A phenylalanine on a helix, just past a glycine in a loop, marks this site on a DUF721 domain-containing protein from a Saprospiraceae bacterium. The binder is a nanobody, numbered sequentially along its chain. All structures here are computed, and every gain, loss or tie in binding comes from calculation rather than measurement.

Target: MKKNNEQKLNEILAEFKNQKQLKSNLIKKDIMQAWENIFGDFIKSYTLELRYIDNTVIVKLNSSSLKKELMMNRQKILDQLRQRLPELKIHDIEIR

Starting nanobody: QVQLVESGGGLVQAGGSLRLSCAASGSTSSIKSYGWYRQAPGKERELVAAISTGVGVTYYADSVKGRFTISRDNAKNTVYLQMNSLKPEDTAVYYCAADVRGSKDDYWGQGTQVTVSS

Predicted complex (target, then binder):
């Protein structure tokens, strides 16, 4: 009896976490690609972080004027993301 | 695949205005964004304004915000840079650039000189 039930459970949980992290990374990559296709590559320099949590795309920018422009166009951007990534069923975008 | 031709540069006194034009031809439906860049002697080329073709979001560098306006005429495939309240620091060669879907390299115009005298 070399592995107890706690060791087996820990191994299962570790593999489950690894699969979720890989899926999350692939989703982030797909969203970033769509983001760049909507705006062009110049947006890369101003996008500090992109996250996807609870069907919400969260984007952090390093430019307050760009943040204002994107917030004014929030619904158009959301529509473009949904059109390009329908499988994700994106509910909302937060521009920070 | 895409050709860009700038026009509208010239010599102007400080406080004056110029309007630059960038006419695009070729595979223009693949353009994701246009940008106006400038390069002064001894300086690196810098992005001054950009416009996305899909959503129409604009970007301006802090040094030109409130003075410059980028716009598009989709029917003419032309991008404009309206430059108001010009300063000697705005003196540079101005380039139009296009970011094209599926291409790693931007397309560039030949550049147009803008000179602002004090």
């Amino acid at each position: 009896m070399k592995k107890n039930n706690e060791q087996k459970l820990n191994e299962i949980l570790a593999e489950f976490k690894n699969q979720k992290q890989l899926k999350s990374n692939l989703i982030k990559k797909d969203i970033m690609q769509a983001w760049e296709n909507i705006f062009g590559d110049f947006i890369k320099s101003y996008t500090l972080e992109l996250r996807y949590i609870d069907n919400t795309v969260i984007v952090k920018l390093n430019s307050s004027s760009l943040k204002k422009e994107l917030m004014m166009n929030r619904q158009k951007i959301l529509d473009q993301l949904r059109q390009r990534l329908p499988e994700l069923k994106i509910h909302d975008i937060e521009i920070r | 695949q895409v050709q860009l031709v700038e026009s509208g540069g010239g010599l102007v006194q400080a406080g004056g205005s110029l309007r630059l034009s960038c006419a695009a031809s070729g595979s223009t439906s693949s353009i994701k964004s246009y940008g106006w860049y400038r390069q002064a002697p001894g300086k690196e080329r810098e992005l001054v304004a950009a416009i996305s073709t899909g959503v129409g979001v604009t970007y301006y560098a802090d040094s030109v915000k409130g003075r410059f306006t980028i716009s598009r005429d989709n029917a003419k495939n032309t991008v404009y840079l309206q430059m108001n309240s010009l300063k000697p620091e705005d003196t540079a060669v101005y380039y139009c650039a296009a970011d094209v879907r599926g291409s790693k390299d931007d397309y560039w115009g030949q550049g147009t000189q803008v000179t602002v005298s004090s």

The phenylalanine is the target's Phe42. Every swap is in the nanobody, and each mutant is built on and compared with the parent, the best design so far.

## Mutant 1

What do V57L and T58H do in CDR2?

Predicted affinity is lower. In the parent, Val57 rests against the target's Phe39, Leu70 and Asn73, while Thr58 hydrogen-bonds to its Glu69. The mutant has no reliable pose, but larger side chains may crowd this surface.

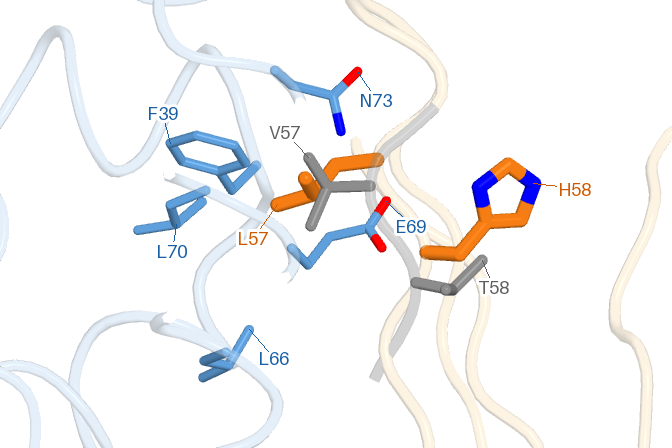
V57L and T58H near the target's Phe39 and Glu69, with old side chains gray, new ones orange and target residues blue. Dashes in these pictures mark polar contacts in a single prediction; some don't hold up in repeat predictions, and the text doesn't count them.

## Mutant 2

How do S33D in CDR1 and S52N in CDR2 fare?

They are strongly disfavored by the calculation, which finds no convincing pose. The parent's Ser33 and Ser52 touch the target's Phe42 and Phe39, respectively. Bigger polar groups may suit these rings poorly.

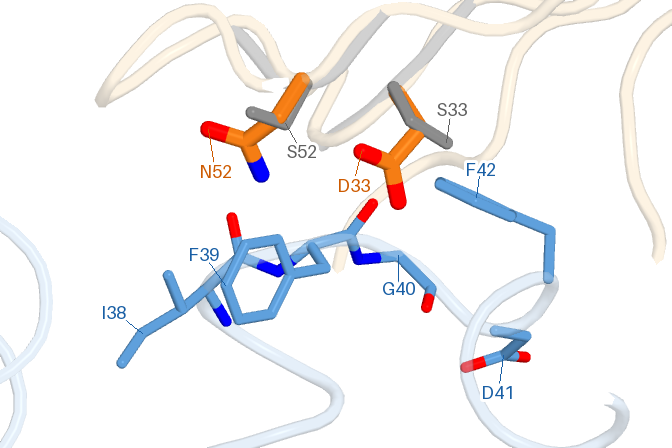
S33D and S52N, laid onto the parent's pose, near the target's Phe39 and Phe42.

## Mutant 3

What if S52N comes with A50P instead?

The predicted effect is strongly negative, and the pose is uncertain. The parent's Ala50 lies against the target's Phe42. Asn52, shared with the previous mutant, is a suspect, though neither swap is isolated.

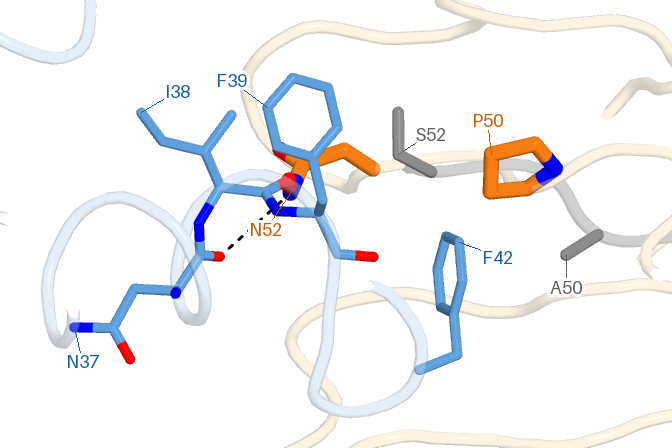
A50P and S52N near the target's Phe39 and Phe42.

## Mutant 4

How does CDR2 respond to G54A and Y59H?

Predicted affinity is much higher, and this mutant becomes the parent. Glycine made no steady contact, whereas Ala54 reaches the target's Ile38 and Gln80. His59 keeps the tyrosine's contacts with the target's Phe42, Tyr46 and Leu66, including the hydrogen bond to Tyr46. The nanobody's Val55 trades Asn73 for the target's Ile38 and Phe39. Better nonpolar packing is a plausible cause, but the credit belongs to the pair.

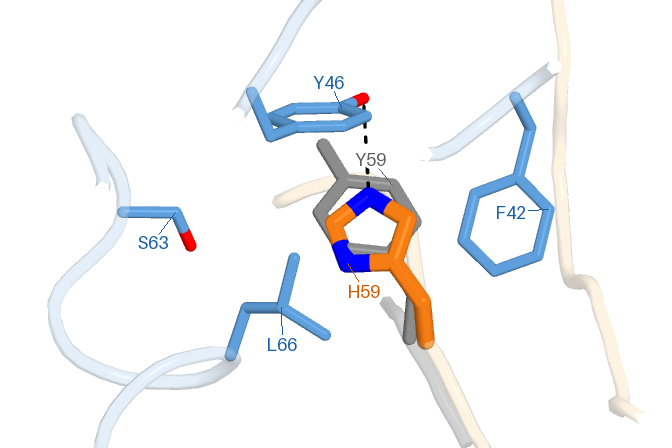
Y59H near the target's Phe42, Tyr46 and Leu66.

## Mutant 5

What follows from V57F in CDR2 and D99Q in CDR3?

The pair is predicted to be very damaging, and no dependable pose emerges. The parent's Asp99 touches the target's Gly40 and Asp41, hydrogen-bonding to the Asp41 backbone despite their like charges. Glutamine would remove that repulsion, but its length, or a ring in Val57's place, may not fit.

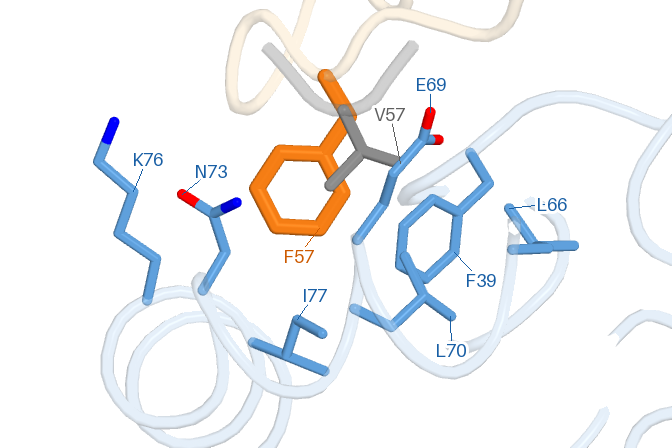
V57F near the target's Phe39, Leu70 and Asn73.

## Mutant 6

What about S33F with D99G?

The calculation strongly disfavors them and cannot place the mutant with confidence. Phe33 may be too bulky beside the target's Phe42, and glycine removes the side chain that lay against its Asp41.

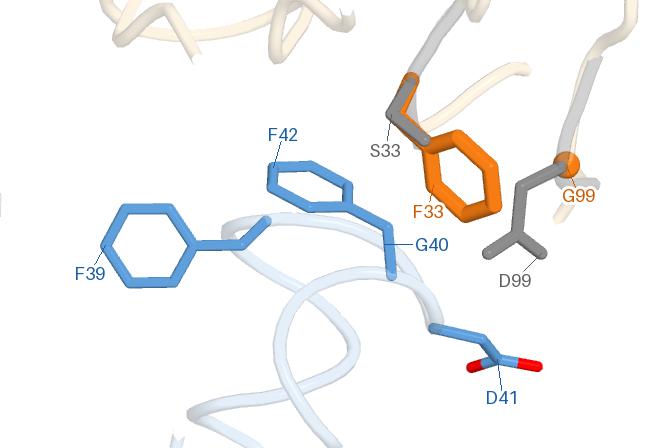
S33F and D99G, laid onto the parent's pose, near the target's Asp41 and Phe42.

## Mutant 7

Where do A54L and D99N leave the design?

They are predicted to be tolerated, with little change, so the parent stays. Asn99 keeps the backbone hydrogen bond and replaces the charge repulsion with another hydrogen bond to the target's Asp41. Leu54, however, only grazes the target's Ile38 and Gln80, and the nanobody's Val55 loses the target's Ile77. A gain and a loss may cancel.

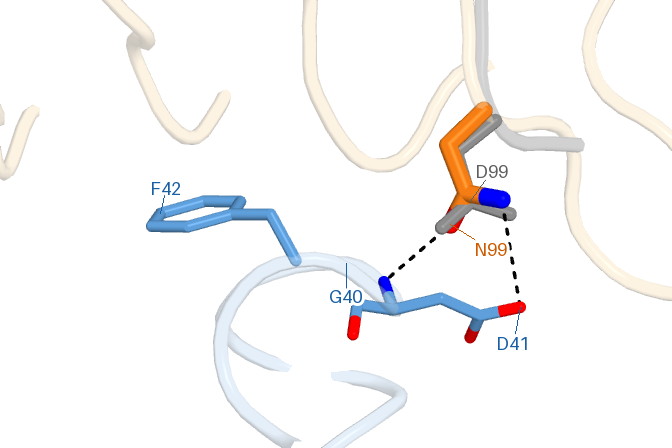
D99N near the target's Gly40 and Asp41.

## Mutant 8

What comes of S52M in CDR2 with R101E in CDR3?

Predicted affinity is far lower. The parent's Arg101 sits near the target's Arg84, so glutamate could in principle turn repulsion into attraction. No trustworthy pose is found, perhaps because methionine overfills Ser52's place against the target's Phe39.

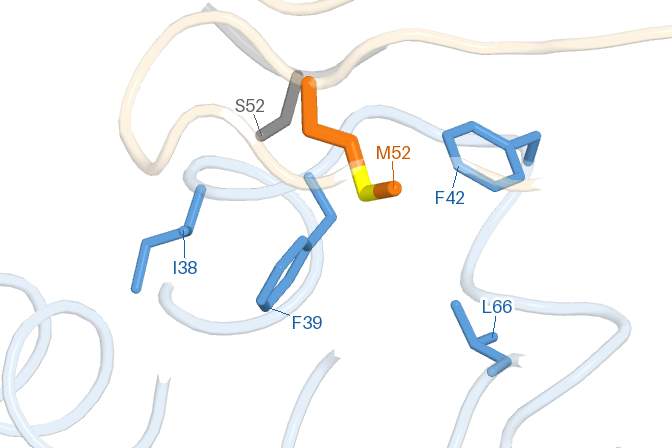
S52M near the target's Ile38 and Phe39.

## Mutant 9

How are S33M and H59V judged?

They are predicted to be very harmful. Met33 still touches the target's Phe42, and Val59 keeps histidine's packing partners but cannot hydrogen-bond to the target's Tyr46. The nanobody's Ala54 and Val55 also slip off the target's Ile38. These losses may outweigh a new hydrogen bond from the nanobody's Lys32 to the target's Asn37.

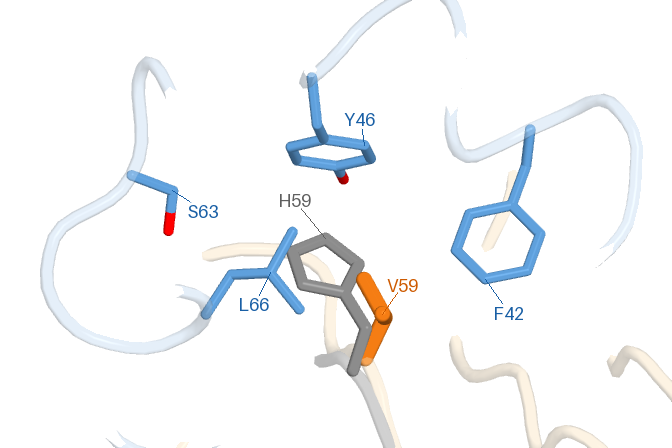
H59V near the target's Phe42, Tyr46 and Leu66.

## Mutant 10

What happens with K32L in CDR1 and H59S?

The predicted effect is strongly negative, with no settled pose. Leucine cannot form Lys32's salt bridge to the target's Asp41, and serine is probably too short to cover its Tyr46 and Leu66 as His59 does. Either could be responsible.

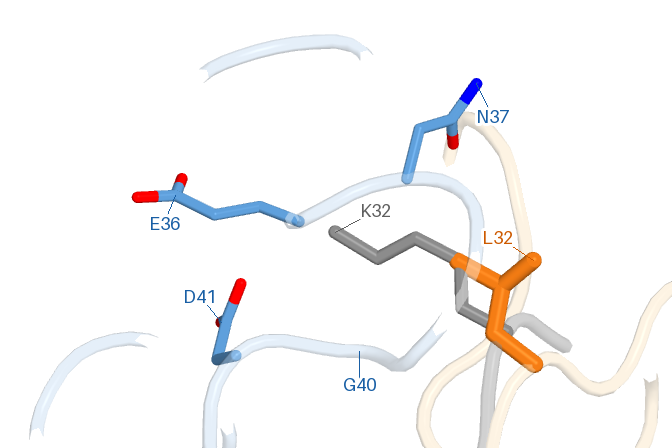
K32L near the target's Asn37, Gly40 and Asp41.

## Mutant 11

What do two serines, A50S and A54S, bring?

Predicted affinity is much lower. Ser50 still meets the target's Phe42, but the nanobody's Ser33 loses that ring. Ser54 exchanges alanine's packing for a hydrogen bond to the backbone of the target's Ile38. Hydroxyls cost something to strip of water and may be poor value on this greasy surface.

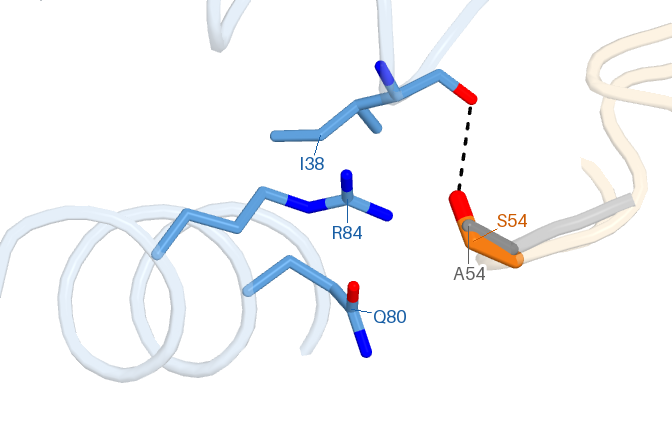
A54S near the target's Ile38 and Gln80.

## Mutant 12

How do the acidic swaps G56D and D99E perform?

They are predicted to be highly damaging. Asp56, like glycine, merely brushes the target's Glu69. Glu99 keeps aspartate's contacts and its repulsion with the target's Asp41, while the nanobody's Arg101 gains a hydrogen bond to the target's Asn37. The contacts do not explain the drop; losing glycine's backbone freedom might.

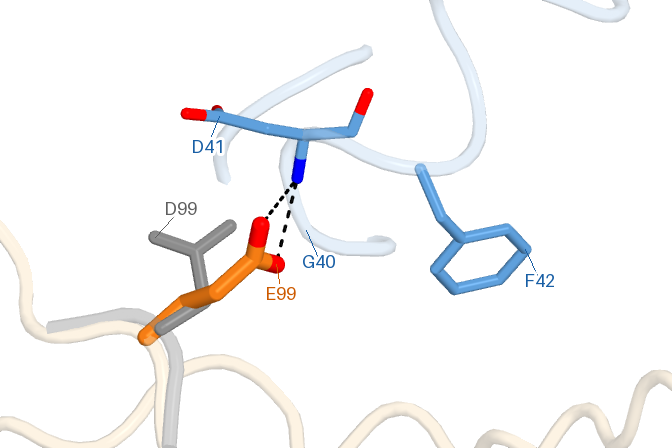
D99E near the target's Gly40 and Asp41.

## Mutant 13

What is the effect of A50F and V55E?

Both together are heavily disfavored by the calculation, and the pose is unresolved. The parent's Val55 nestles among the target's Ile38, Phe39, Lys76 and Ile77, a mostly nonpolar setting for a charge. Phe50 may also collide with the target's Phe42.

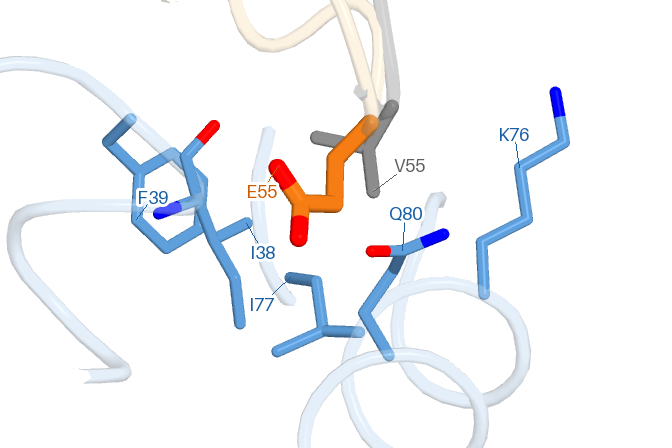
V55E, laid onto the parent's pose, near the target's Ile38, Phe39 and Ile77.

## Mutant 14

What happens when K32L and A50P are combined?

The pair is predicted to be advantageous and gives the new parent. Leu32 gives up the salt bridge but still lies against the target's Asn37 and Gly40. Pro50 keeps alanine's contact with the target's Phe42, while the nanobody's His59 loses its own. The contacts offer no clear reason for the gain, though proline may stiffen CDR2. In hindsight, S52N and H59S look the likelier culprits in mutants 3 and 10.

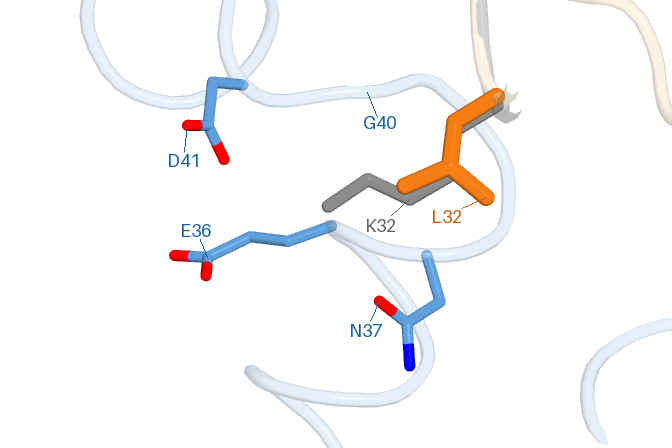
K32L near the target's Asn37 and Gly40.

## Mutant 15

How does the design take L32Q and T58Y?

Predicted affinity is far lower. Gln32 keeps the target's Asn37 but loses Gly40. Where threonine made only light contact, Tyr58 presses on the target's Phe39, Leu66 and Leu70 and hydrogen-bonds to the Phe39 backbone. Yet the nanobody's Ala54 and Val55 leave the target's Ile38, suggesting that the ring displaces the loop.

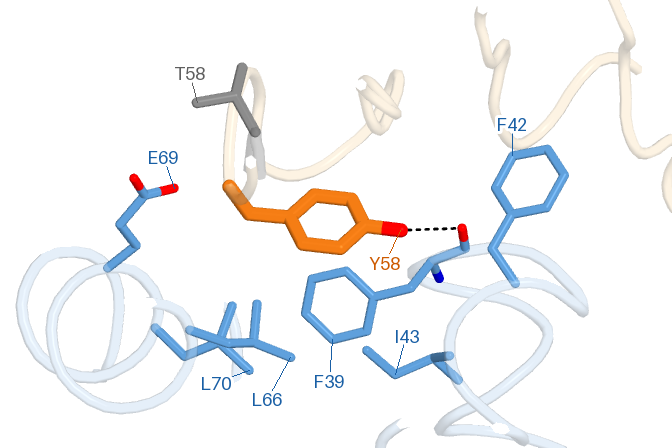
T58Y near the target's Phe39, Leu66 and Leu70.

## Mutant 16

What do A54E and V57P do?

They are predicted to be very harmful, leaving no credible pose. Glutamate puts a charge where Ala54 meets the target's Ile38, and proline may distort the backbone that holds Val57 against the target's Phe39 and Leu70.

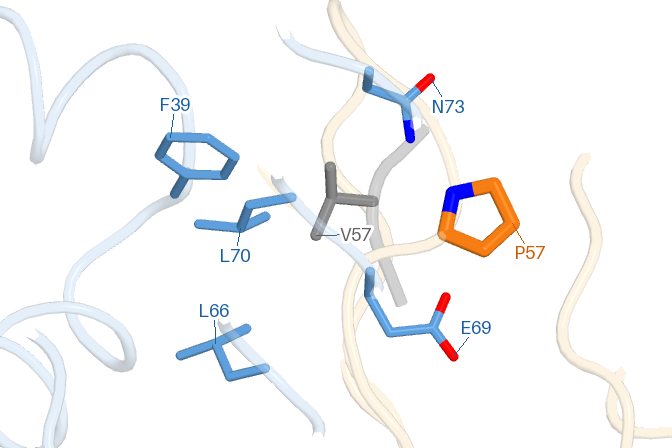
V57P near the target's Phe39 and Leu70.

## Mutant 17

How do L32F and G56Q compare with the parent?

The calculation strongly disfavors them. Phe32 keeps leucine's partners, and Gln56 only skims the target's Glu69 and Asn73. The nanobody's Ser33 and Ser52 gain hydrogen bonds to the target's backbone, but Ala54 loses the target's Ile38 and Val55 its Phe39. As in mutant 12, replacing Gly56 may strain the loop.

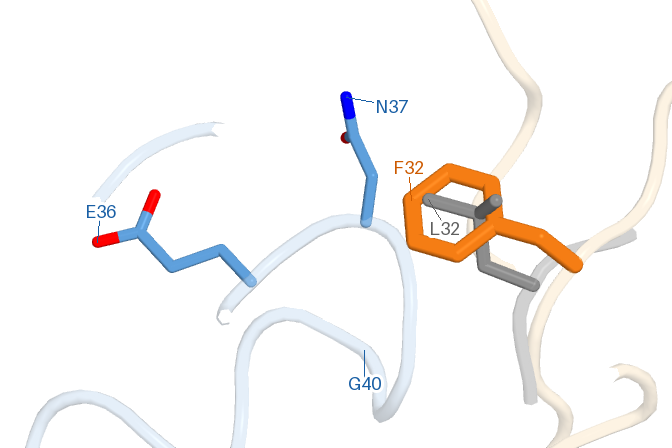
L32F near the target's Asn37 and Gly40.

## Mutant 18

What results from S52R and T58I?

Predicted affinity is much lower, and the pose is in doubt. Isoleucine adds bulk near the target's Leu66 and Glu69. Arginine, like asparagine and methionine before it, may be too large for Ser52's place against the target's Phe39.

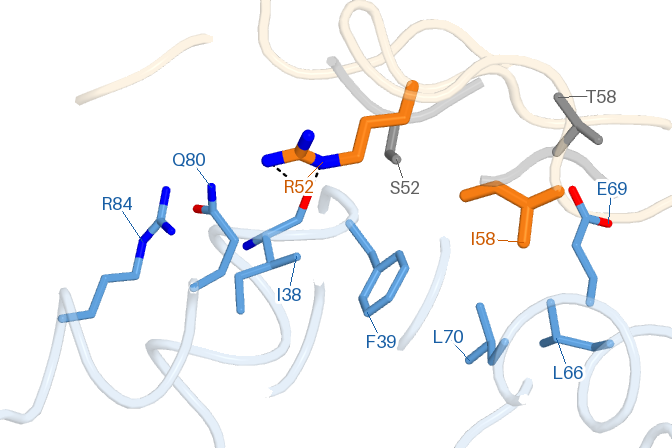
S52R and T58I near the target's Phe39, Leu66 and Glu69.

## Mutant 19

What about T53V in CDR2 with S103R in CDR3?

The predicted effect is positive, and both swaps are kept. Neither position touches the target steadily before or after, so contacts cannot explain the gain. An effect on loop shape or overall charge is possible.

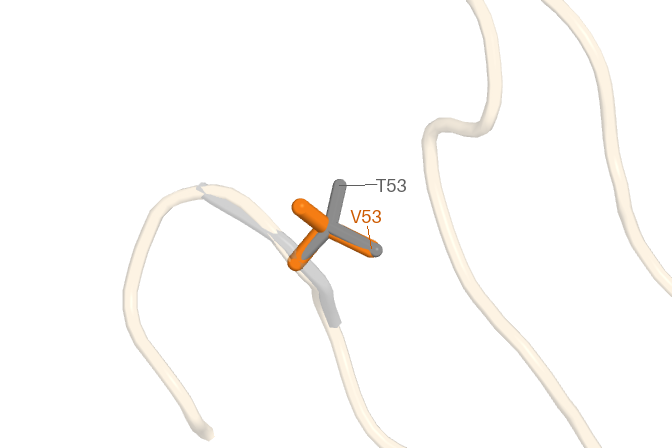
T53V, with no target residue close enough to be drawn.

## What the target wants

Mutant 19 is the best design, with a confidently modelled interface and much higher predicted affinity than the start. It carries K32L, A50P, T53V, G54A, Y59H and S103R.

Final nanobody: QVQLVESGGGLVQAGGSLRLSCAASGSTSSILSYGWYRQAPGKERELVAPISVAVGVTHYADSVKGRFTISRDNAKNTVYLQMNSLKPEDTAVYYCAADVRGRKDDYWGQGTQVTVSS

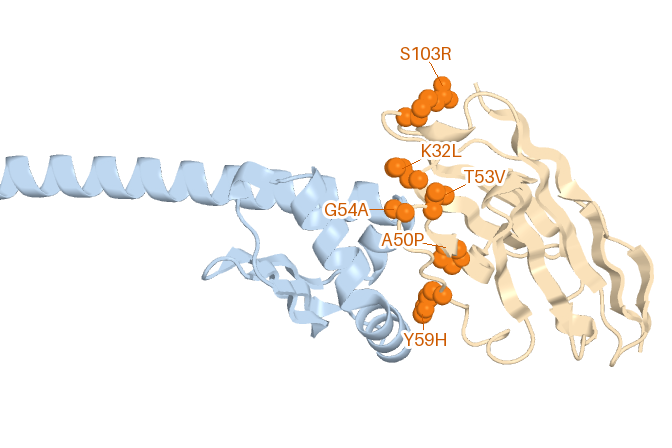
The final complex, with the target pale blue, the nanobody pale orange and the changed side chains as orange spheres.

The predictions favor compact nonpolar side chains in CDR2: Ala54 and Val55 over the target's Ile38, Val57 against its Phe39 and Leu70, and Pro50 against its Phe42. Small serines at nanobody positions 33 and 52 flank the two phenylalanines, and His59 supplies a ring against the target's Tyr46 and Leu66.

At the polar edge, the nanobody's Leu32 serves without a salt bridge, and Asp99 or Asn99 can hydrogen-bond to the backbone of the target's Asp41. Its Thr58 backbone bonds to the target's Glu69, and its framework Lys65 to the target's Ser65.

The calculations disfavor mutants that enlarge nanobody positions 33, 52, 57 or 58, replace Gly56, remove the ring at 59, or put polar groups at 54 or 55. Because swaps always come in pairs, each of these lessons is an inference.